# Reading a minibinder interface on an ABM domain-containing protein

Target, ABM domain-containing protein: MYVVVFEFELDPEKGDRYFELARSLRPEAERIDGFVSVERFESLTRPGHYVSVSFWRDAAAIDRWRQHAEHRRAQAEALERNLFRDFCITVAEVARSYTLAEVEAARSEGRVGWAG

Starting design, a 65-residue minibinder: SEEEAVSILRSLRDFVRANPKSRDANMFASRVALKVIRDYKEENGGDSSELIEEFLDIFEDYGLI

Structure prediction before any mutation:
């Protein structure tokens, strides 16, 4: 299983377009064979700073999403419109992951926040 | 020029690919690449399809939802 961590800062005037694009793409991402989940979080201390965390069964699933025409178009639009001030991308193979039920059972011993 | 901007992006691509586990290298590359694209647009009044493709070859997961 793979995780893609996309950390980003949005332009305060232009950046709302990102959320429109992400919302319209969500159904397309969910149809990719090997899509597992995605969630987005805003920084509690740095307004306009976000992280998108997505999980994929394998690298081939990520590659199918990279090659998706609507996704490629949205990536180009975000770049053309300068939606991002800064970003950092991390792609990693998952060594360990727990289900929500396992996380709740494990909290008597040590809490993890996988359910987002 | 477009040729100069493309050359810079290709050098950043090689740098990122040589340092795939360096967070600092990737953060530096993203900042430089964004600056190259912005400077090109300011000087030329618009985007270049070639520059966008070079950028997305480096940052394939850019804007991934």
């Amino acid at each position: 299983m793979y995780v893609v961590v996309f950390e980003f800062e949005l332009d305060p005037e232009k950046g709302d377009r990102y959320f429109e694009l992400a919302r319209s793409l969500r159904p397309e991402a969910e149809r990719i064979d090997g899509f597992v989940s995605v969630e987005r979080f805003e920084s509690l201390t740095r307004p306009g700073h976000y992280v998108s965390v997505s999980f994929w069964r394998d690298a081939a699933a990520i590659d199918r999403w990279r090659q998706h025409a609507e996704h490629r178009r949205a990536q180009a639009e975000a770049l053309e419109r300068n939606l991002f001030r800064d970003f950092c991308i991390t792609v990693a193979e998952v060594a360990r992951s727990y289900t929500l039920a396992e996380v709740e059972a494990a909290r008597s011993e040590g809490r993890v926040g996988w359910a987002g | 020029s477009e040729e100069e901007a493309v050359s810079i992006l290709r050098s950043l691509r090689d740098f990122v690919r040589a340092n795939p586990k360096s967070r600092d290298a990737n953060m530096f590359a993203s900042r430089v690449a964004l600056k190259v694209i912005r400077d090109y647009k300011e000087e030329n009044g618009g985007d270049s399809s070639e520059l966008i493709e070079e950028f997305l070859d480096i940052f394939e997961d850019y804007g991934l939802i």

All structures and binding outcomes here are computed, not measured, so experiments could tell a different story.

## Helix 2 and the C-terminal loop

Problem: Compare the Met27 to Arg, Tyr62 to Leu variant with the starting design, the current lead: which is predicted to bind the target more tightly?

Solution: The variant, by prediction, and it becomes the current lead. In the C-terminal loop, Tyr62 packs on the target's Gln75, Ala78, Phe84 and Phe87; Leu62 gives up Ala78 but adds Phe6 and Ile89. A compact greasy side chain probably suits this patch. On helix 2, Met27 packs on the target's Cys88, while Arg27 makes only slight contact there. The two changes come together, so neither earns sole credit.

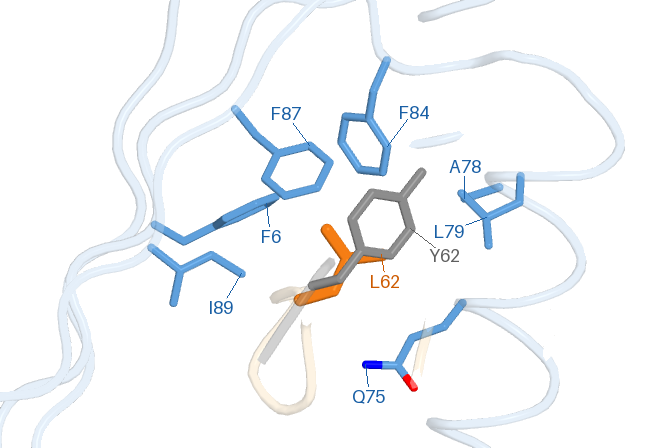
Tyr62 to Leu, with the old side chain in gray, the new one in orange and target residues including Phe6, Phe84, Phe87 and Ile89 in blue. Dashes in these pictures mark polar contacts in a single prediction; the text counts only contacts that most of the models share.

Problem: Could you be kind and say whether, after Leu34 to Asp, Lys41 to Val and Ile65 to Asn, the binder is predicted to attach better than before?

Solution: No, it is predicted to attach far less well, and the current lead stays. There, helix 2's Leu34 packs on the target's Phe84 and Phe87, Lys41 hydrogen-bonds to the backbone of Glu80, and Ile65 in the loop packs among Leu25, Ala29, Val38, Trp56 and Trp65. The model cannot place the variant reliably, so its new contacts can't be read. Putting charged Asp and polar Asn at greasy sites is a likely part of the trouble.

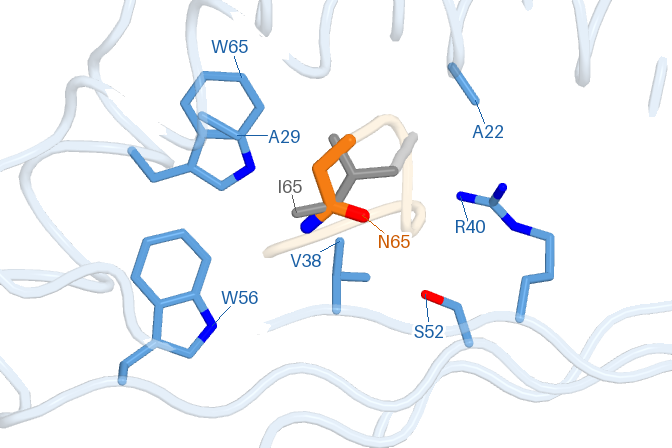
Ile65 to Asn, near the target's Ala29, Val38, Trp56 and Trp65.

Problem: Is the combination Arg31 to Ile, Phe59 to Leu and Leu62 to Met a predicted upgrade over the current lead for binding?

Solution: No, it's a steep predicted downgrade, and it is not carried forward. Arg31 on helix 2 forms a salt bridge with the target's Asp86; Ile31 still packs there but has no charge to pair. In the loop, Leu59 and Met62 both lose their steady hold on the target, including the contacts with Phe87 and Ile89. The whole binder also shifts, so the loss can't be pinned on one change.

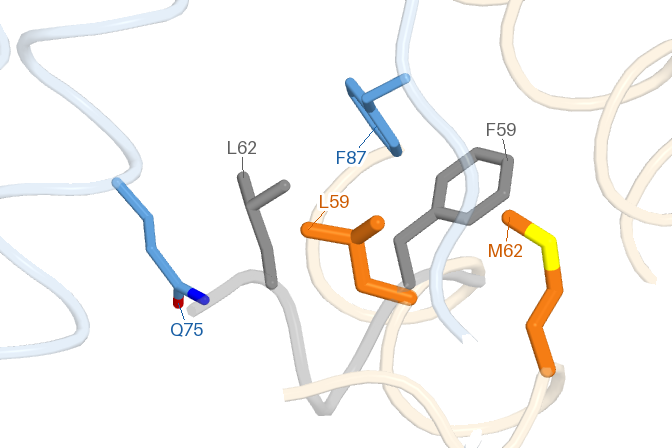
Leu62 to Met and Phe59 to Leu, with the old binder laid onto the new pose, beside the target's Gln75 and Phe87.

Problem: True or false: compared with the current lead, Arg38 to Ala plus Ile65 to Leu changes predicted binding very little.

Solution: False; predicted binding deteriorates, and the current lead stays. On helix 2, residue 38 only grazes the target's Asn82 both before and after. In the loop, Leu65 keeps Ala29, Val38 and Trp65 but loses Leu25 and Trp56. Elsewhere, the binder's Ser30 loses its hydrogen bond with the target's Asp86. These modest shifts don't show which change matters.

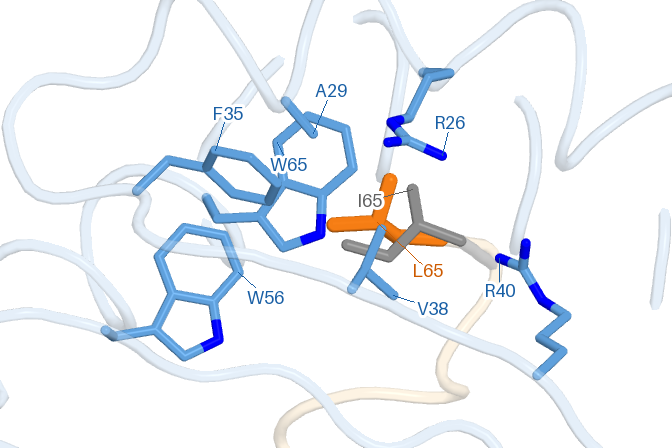
Ile65 to Leu, near the target's Ala29, Val38, Trp56 and Trp65.

Problem: Compare the Arg23 to Lys, Leu34 to Pro, Asp61 to Ser variant with the current lead: which is predicted to bind more tightly?

Solution: The current lead does, by a wide predicted margin, and it remains. On helix 2, Lys23 keeps Arg23's salt bridge with the target's Glu7 and its packing on Cys88. Pro34, however, loses Leu34's contacts with Phe84 and Phe87. In the loop, Ser61 loses Asp61's salt bridge with Arg66, presumably because it carries no charge. The losses at 34 and 61 arrive together and can't be separated.

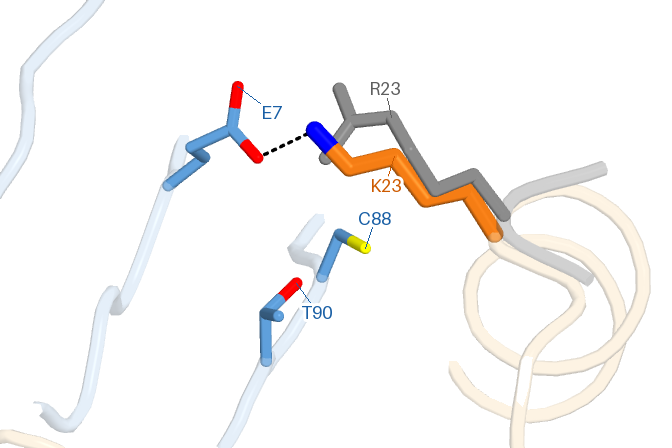
Arg23 to Lys, beside the target's Glu7, Cys88 and Thr90.

Problem: Could you say whether Leu34 to Met with Lys41 to Leu is predicted to make the binder attach better than before?

Solution: No, it is predicted to attach far less well, so the current lead holds. Met34 still packs on the target's Phe84 and Phe87, and adds Asp86. Near the end of helix 2, Leu41 loses Lys41's hydrogen bond to the backbone of Glu80; a greasy side chain has no polar group to replace it. That is a plausible cost, but the contacts don't account for so large a drop.

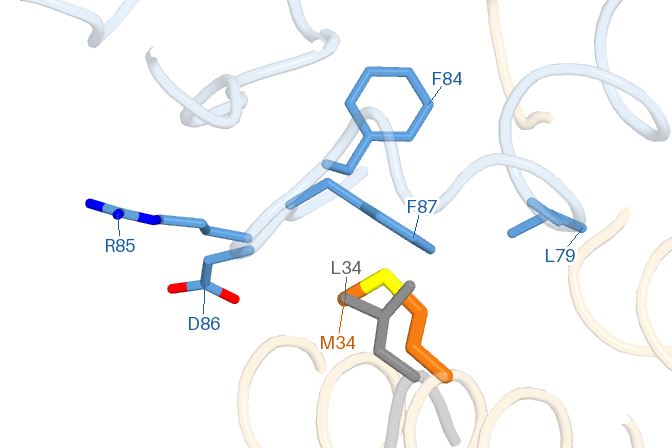
Leu34 to Met, near the target's Phe84, Asp86 and Phe87.

## The start of helix 3 and the C-terminal loop

Problem: Is Ser48 to Leu together with Gly63 to Thr a predicted upgrade over the current lead?

Solution: Yes, it's a predicted upgrade, and both changes are carried forward. At the start of helix 3, Ser48 has no steady contact, whereas Leu48 packs on the target's Glu80. In the loop, Gly63 only grazes its neighbors; Thr63 packs on Phe6, hydrogen-bonds with Trp65 and makes a backbone hydrogen bond to Tyr18. Thr probably helps by supplying a side chain where Gly has none, though Leu48 may share the credit.

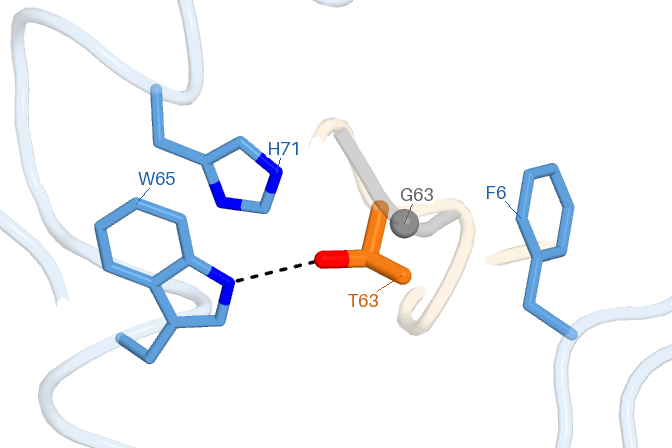
Gly63 to Thr, beside the target's Phe6, Trp65 and His71.

Problem: True or false: Glu60 to Pro, Leu64 to Ile and Ile65 to Leu, all in the C-terminal loop, leave predicted binding much as it is in the current lead.

Solution: False; predicted binding improves, and this variant becomes the current lead. Pro60 loses Glu60's salt bridge with the target's Arg66 but still packs on it, and gains a backbone hydrogen bond to Gln75. Ile64 keeps Leu64's greasy neighbors and adds Ala22 and Phe84. Leu65 gives up Trp56 but adds Arg26, with further backbone hydrogen bonds to Tyr18 and Ser52. The broader contact of 64 and 65 may outweigh the lost charge pair, but the three changes are not separated.

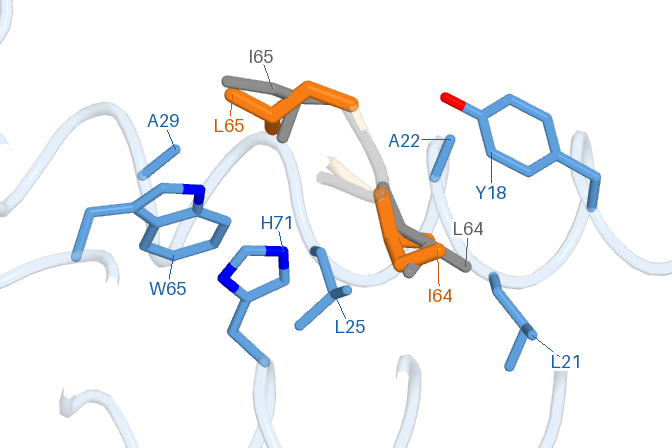
Ile65 to Leu and Leu64 to Ile, among the target's Tyr18, Leu21, Ala22, Leu25 and Ala29.

## The polar face of helix 2

Problem: Compare the Arg27 to Ser, Phe59 to Arg variant with the current lead: which is predicted to bind the target more tightly?

Solution: The current lead does, by a large predicted margin, and it stays. Arg27 now packs on the target's Asp86 and forms a salt bridge with it; Ser27 only grazes the spot, and being uncharged it can't restore that pair. In the loop, Arg59 still packs on Phe87 and Ile89, as Phe59 does. The lost charge pair is a likely contributor, but Arg59 may also cost something the contacts don't show.

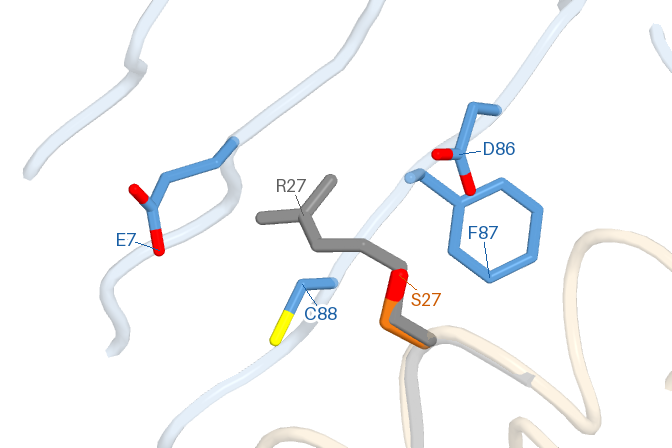
Arg27 to Ser, near the target's Asp86, Phe87 and Cys88.

Problem: Could you say whether the binder is predicted to attach better after Arg38 to His and Asp61 to Ala?

Solution: No, it is predicted to attach less well, and the current lead stays. On helix 2, His38 grazes the target's Asn82 just as Arg38 does. In the loop, Asp61 holds a salt bridge with Arg66 and packs on Val91; Ala61 keeps only faint contacts. Losing the negative charge opposite Arg66 is the likelier cause, though the pairing of changes leaves doubt.

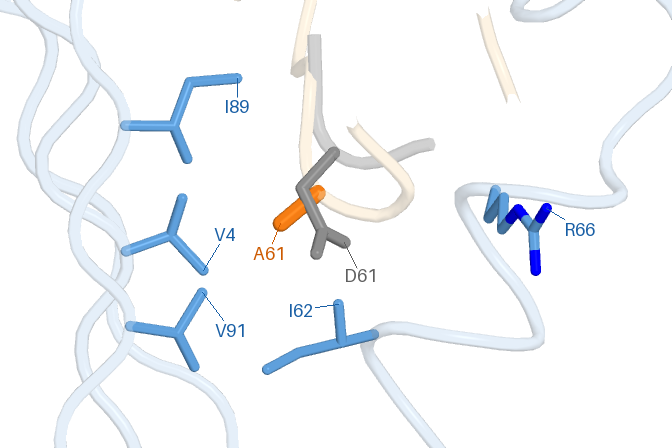
Asp61 to Ala, near the target's Arg66, Ile89 and Val91.

Problem: Is Arg23 to Tyr with Arg38 to Ser, both on helix 2, a predicted upgrade over the current lead?

Solution: No, it's a predicted downgrade, and the current lead is kept. Arg23 forms a salt bridge with the target's Glu7, packs on Cys88 and hydrogen-bonds with Thr90. Tyr23 keeps the packing and a hydrogen bond with Glu7, but loses Thr90. Its lack of positive charge probably weakens the pairing with Glu7. Ser38 touches Asn82 as slightly as Arg38 does.

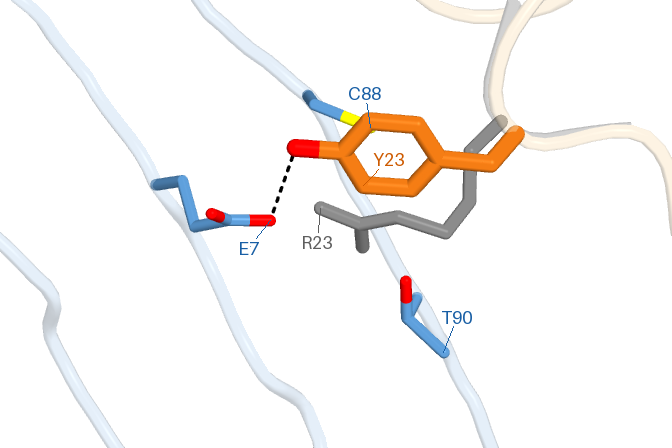
Arg23 to Tyr, beside the target's Glu7, Cys88 and Thr90.

## Helix ends and the loop beside Arg66

Problem: True or false: Lys41 to Met and Leu56 to Asn barely alter predicted binding relative to the current lead.

Solution: False; predicted binding deteriorates, so neither change is kept. At the end of helix 2, Met41 packs on the target's Glu80 but loses Lys41's hydrogen bond to that residue's backbone. On helix 3, Leu56 packs on Gln75 and Leu79, while Asn56 makes only light contact with Arg72 and Gln75. A polar side chain is probably a poor stand-in beside Leu79, but either change could contribute.

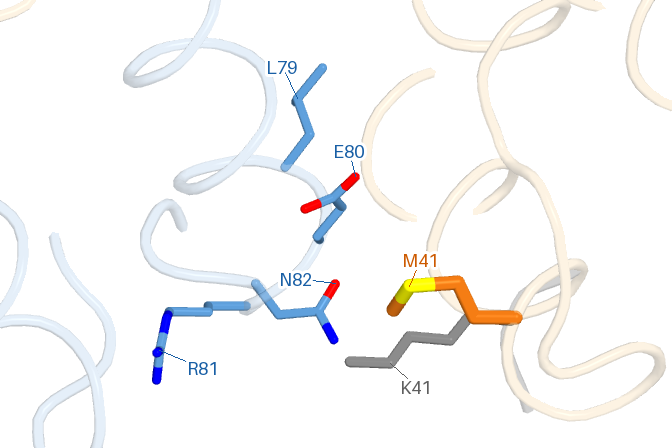
Lys41 to Met, near the target's Leu79, Glu80 and Asn82.

Problem: Compare the Pro60 to Glu, Leu62 to Asn variant with the current lead: which is predicted to bind more tightly?

Solution: The current lead does, by a large predicted margin, and it remains. In the loop, Leu62 packs on the target's Phe6, Phe84 and Phe87. Asn62 leaves all three, packing on Arg66 and hydrogen-bonding with Gln75 instead. Glu60 makes a backbone hydrogen bond to Arg66 but no salt bridge. Polar Asn is likely ill suited to the greasy patch, though Glu60 may add to the loss.

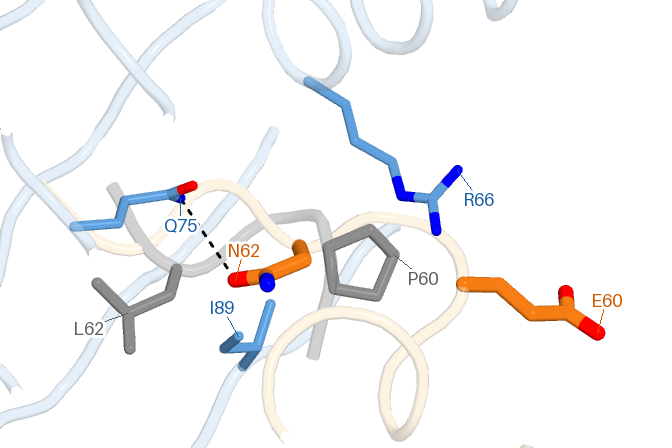
Leu62 to Asn and Pro60 to Glu, with the old binder laid onto the new pose, beside the target's Arg66, Gln75 and Ile89.

Problem: Could you say whether Leu62 to Arg and Leu65 to Phe are predicted to help the binder attach better than before?

Solution: No, the binder is predicted to attach far less well, and the current lead stays. Arg62 abandons the target's three Phe residues and sits near Arg66 and Arg72, where like charges should repel, despite new hydrogen bonds. Phe65 swaps Ala29, Val38 and Trp65 for a different greasy set including Tyr18 and Leu25, and loses its backbone hydrogen bonds. Both loop positions are disturbed, so the blame can't be divided.

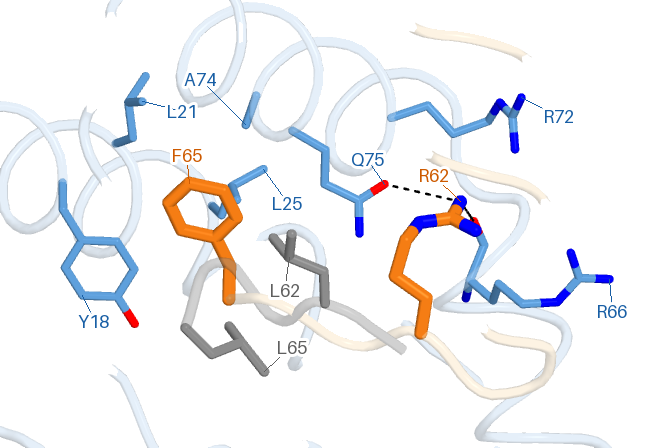
Leu65 to Phe and Leu62 to Arg, near the target's Tyr18, Leu25, Arg66 and Arg72.

## The greasy loop and its neighbors

Problem: Is Phe59 to Leu plus Ile64 to Phe a predicted upgrade over the current lead?

Solution: No, it's a large predicted downgrade, and it is set aside. Leu59 still packs on the target's Phe87 but loses Ile89. Phe64 keeps Tyr18, His71, Gln75 and Phe84, yet loses Leu21, Ala22, Leu25 and Ala74, along with a backbone hydrogen bond to His71. The bulkier aromatic ring probably fits this pocket less well than Ile, but the change at 59 clouds the verdict.

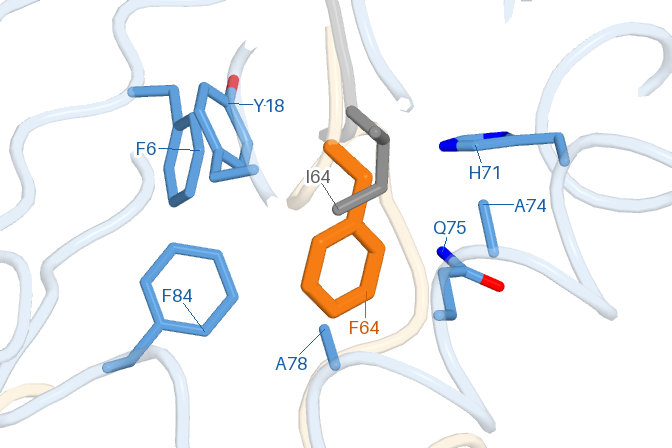
Ile64 to Phe, near the target's Tyr18, His71, Ala74 and Phe84.

Problem: True or false: Leu48 to Pro with Ile64 to Leu makes little difference to predicted binding compared with the current lead.

Solution: False; predicted binding deteriorates, and the current lead holds. At the start of helix 3, Pro48 only skims the target's Glu80, on which Leu48 packs. In the loop, Leu64 keeps most of Ile64's neighbors and its backbone hydrogen bond to His71, but loses Ala22 and Phe84. The thinner packing at both sites may explain the drop, without showing which matters more.

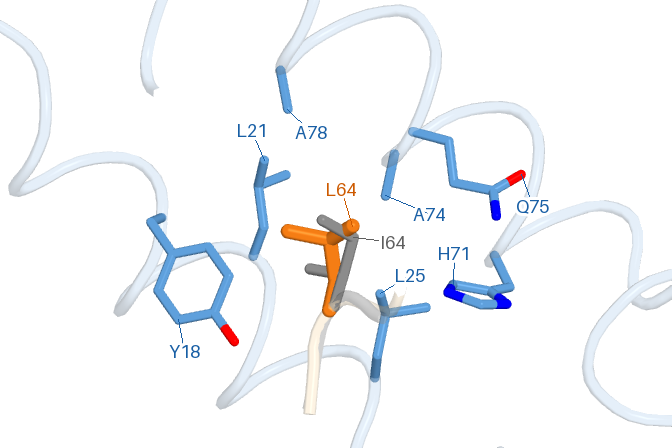
Ile64 to Leu, among the target's Tyr18, Leu21, Leu25 and His71.

Problem: Compare the Leu62 to Pro, Ile64 to Leu, Leu65 to Ile variant with the current lead: which is predicted to bind more tightly?

Solution: The current lead does, by a wide predicted margin, and it stays. Pro62 loses Leu62's packing on the target's Phe6, Phe84 and Phe87, plus its backbone hydrogen bond to Gln75. Leu64 and Ile65 keep most of their greasy contacts. The emptied patch at 62 is the most visible damage, though all three changes may contribute.

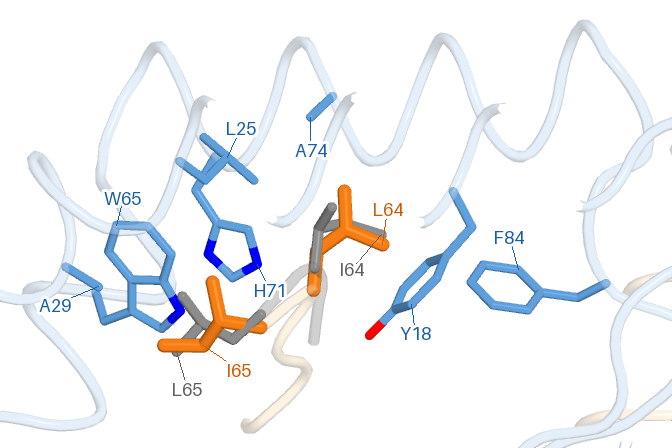
Ile64 to Leu and Leu65 to Ile, near the target's Tyr18, Leu25, Ala29 and Trp65.

Problem: Could you say whether Leu48 to Phe and Phe59 to Leu are predicted to make the binder attach better?

Solution: No, it is predicted to attach far less well, and the current lead remains. Yet Phe48 still packs on the target's Glu80, and Leu59 still packs on Phe87 and Ile89. Elsewhere, the binder's Ser30 loses its hydrogen bond with Asp86 and Arg27 loses packing there. The contacts don't explain a drop of this size.

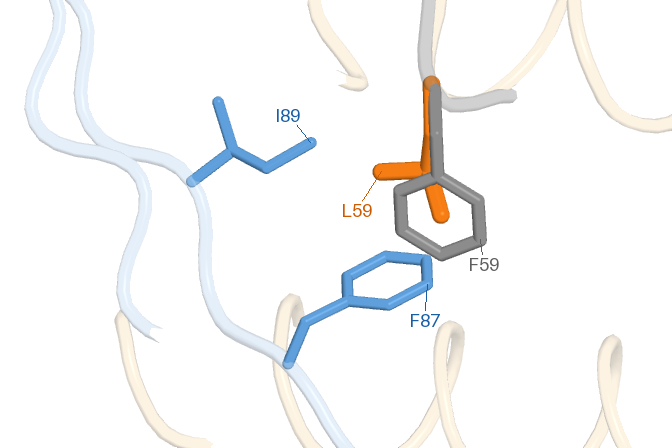
Phe59 to Leu, beside the target's Phe87 and Ile89.

Problem: Is Ser30 to Trp with Leu62 to Tyr a predicted upgrade over the current lead?

Solution: No, it's a large predicted downgrade, and it is not carried forward. On helix 2, Ser30 hydrogen-bonds with the target's Asp86 and to the backbone of Phe87; Trp30 keeps only packing on Phe87. Tyr62 retains Leu62's three Phe contacts and adds Gln75 and Leu79. The bulk of Trp at a small polar site is a likely problem, and Arg27's salt bridge with Asp86 is lost too.

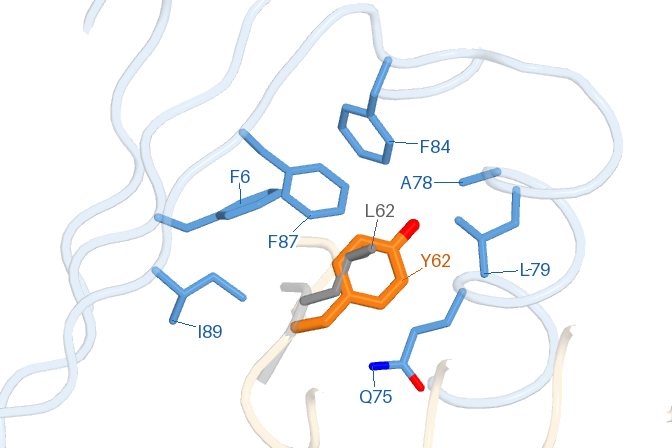
Leu62 to Tyr, near the target's Phe6, Gln75, Phe84 and Phe87.

## What this target wants from a binder

The overall best is the current lead that has stood since Glu60 to Pro, Leu64 to Ile and Ile65 to Leu. It is predicted to bind far better than the starting design, from which it also differs by Met27 to Arg, Ser48 to Leu, Tyr62 to Leu and Gly63 to Thr.

Final design: SEEEAVSILRSLRDFVRANPKSRDANRFASRVALKVIRDYKEENGGDLSELIEEFLDIFPDLTIL

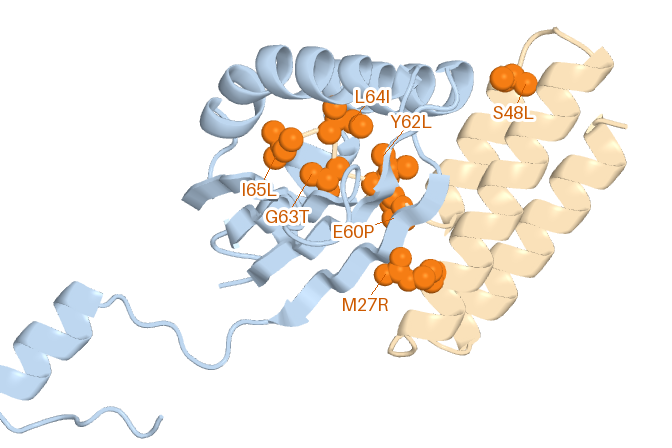
The whole final complex, with the target in pale blue, the binder in pale orange and side chains that differ from the start as orange spheres.

The predictions favor a greasy C-terminal loop: Leu at binder position 62 against the target's Phe6, Phe84 and Phe87, and Ile at 64 near Tyr18, Leu21 and Leu25. Leu at 65 appears in both a weaker and a stronger variant, so its value seems to depend on its surroundings. Phe59 and Leu34 look worth keeping, since every variant that replaces either is predicted to be far worse, always alongside other changes.

Around this core, the predictions favor charge matched to charge: Arg at 23 facing the target's Glu7, Arg at 27 and 31 facing Asp86, and Asp at 61 facing Arg66. They also favor small, polar Ser at 30 and Lys at 41, where Val, Leu and Met all appear in losing variants. Position 38 hardly touches the target, so its contacts offer little guidance.

What to avoid, on this evidence, is polar or charged side chains at 62, Phe at 64 or 65, and the loss of charge at 23, 27, 31 or 61. Because every variant combines changes, these are leanings to test one at a time, not settled rules.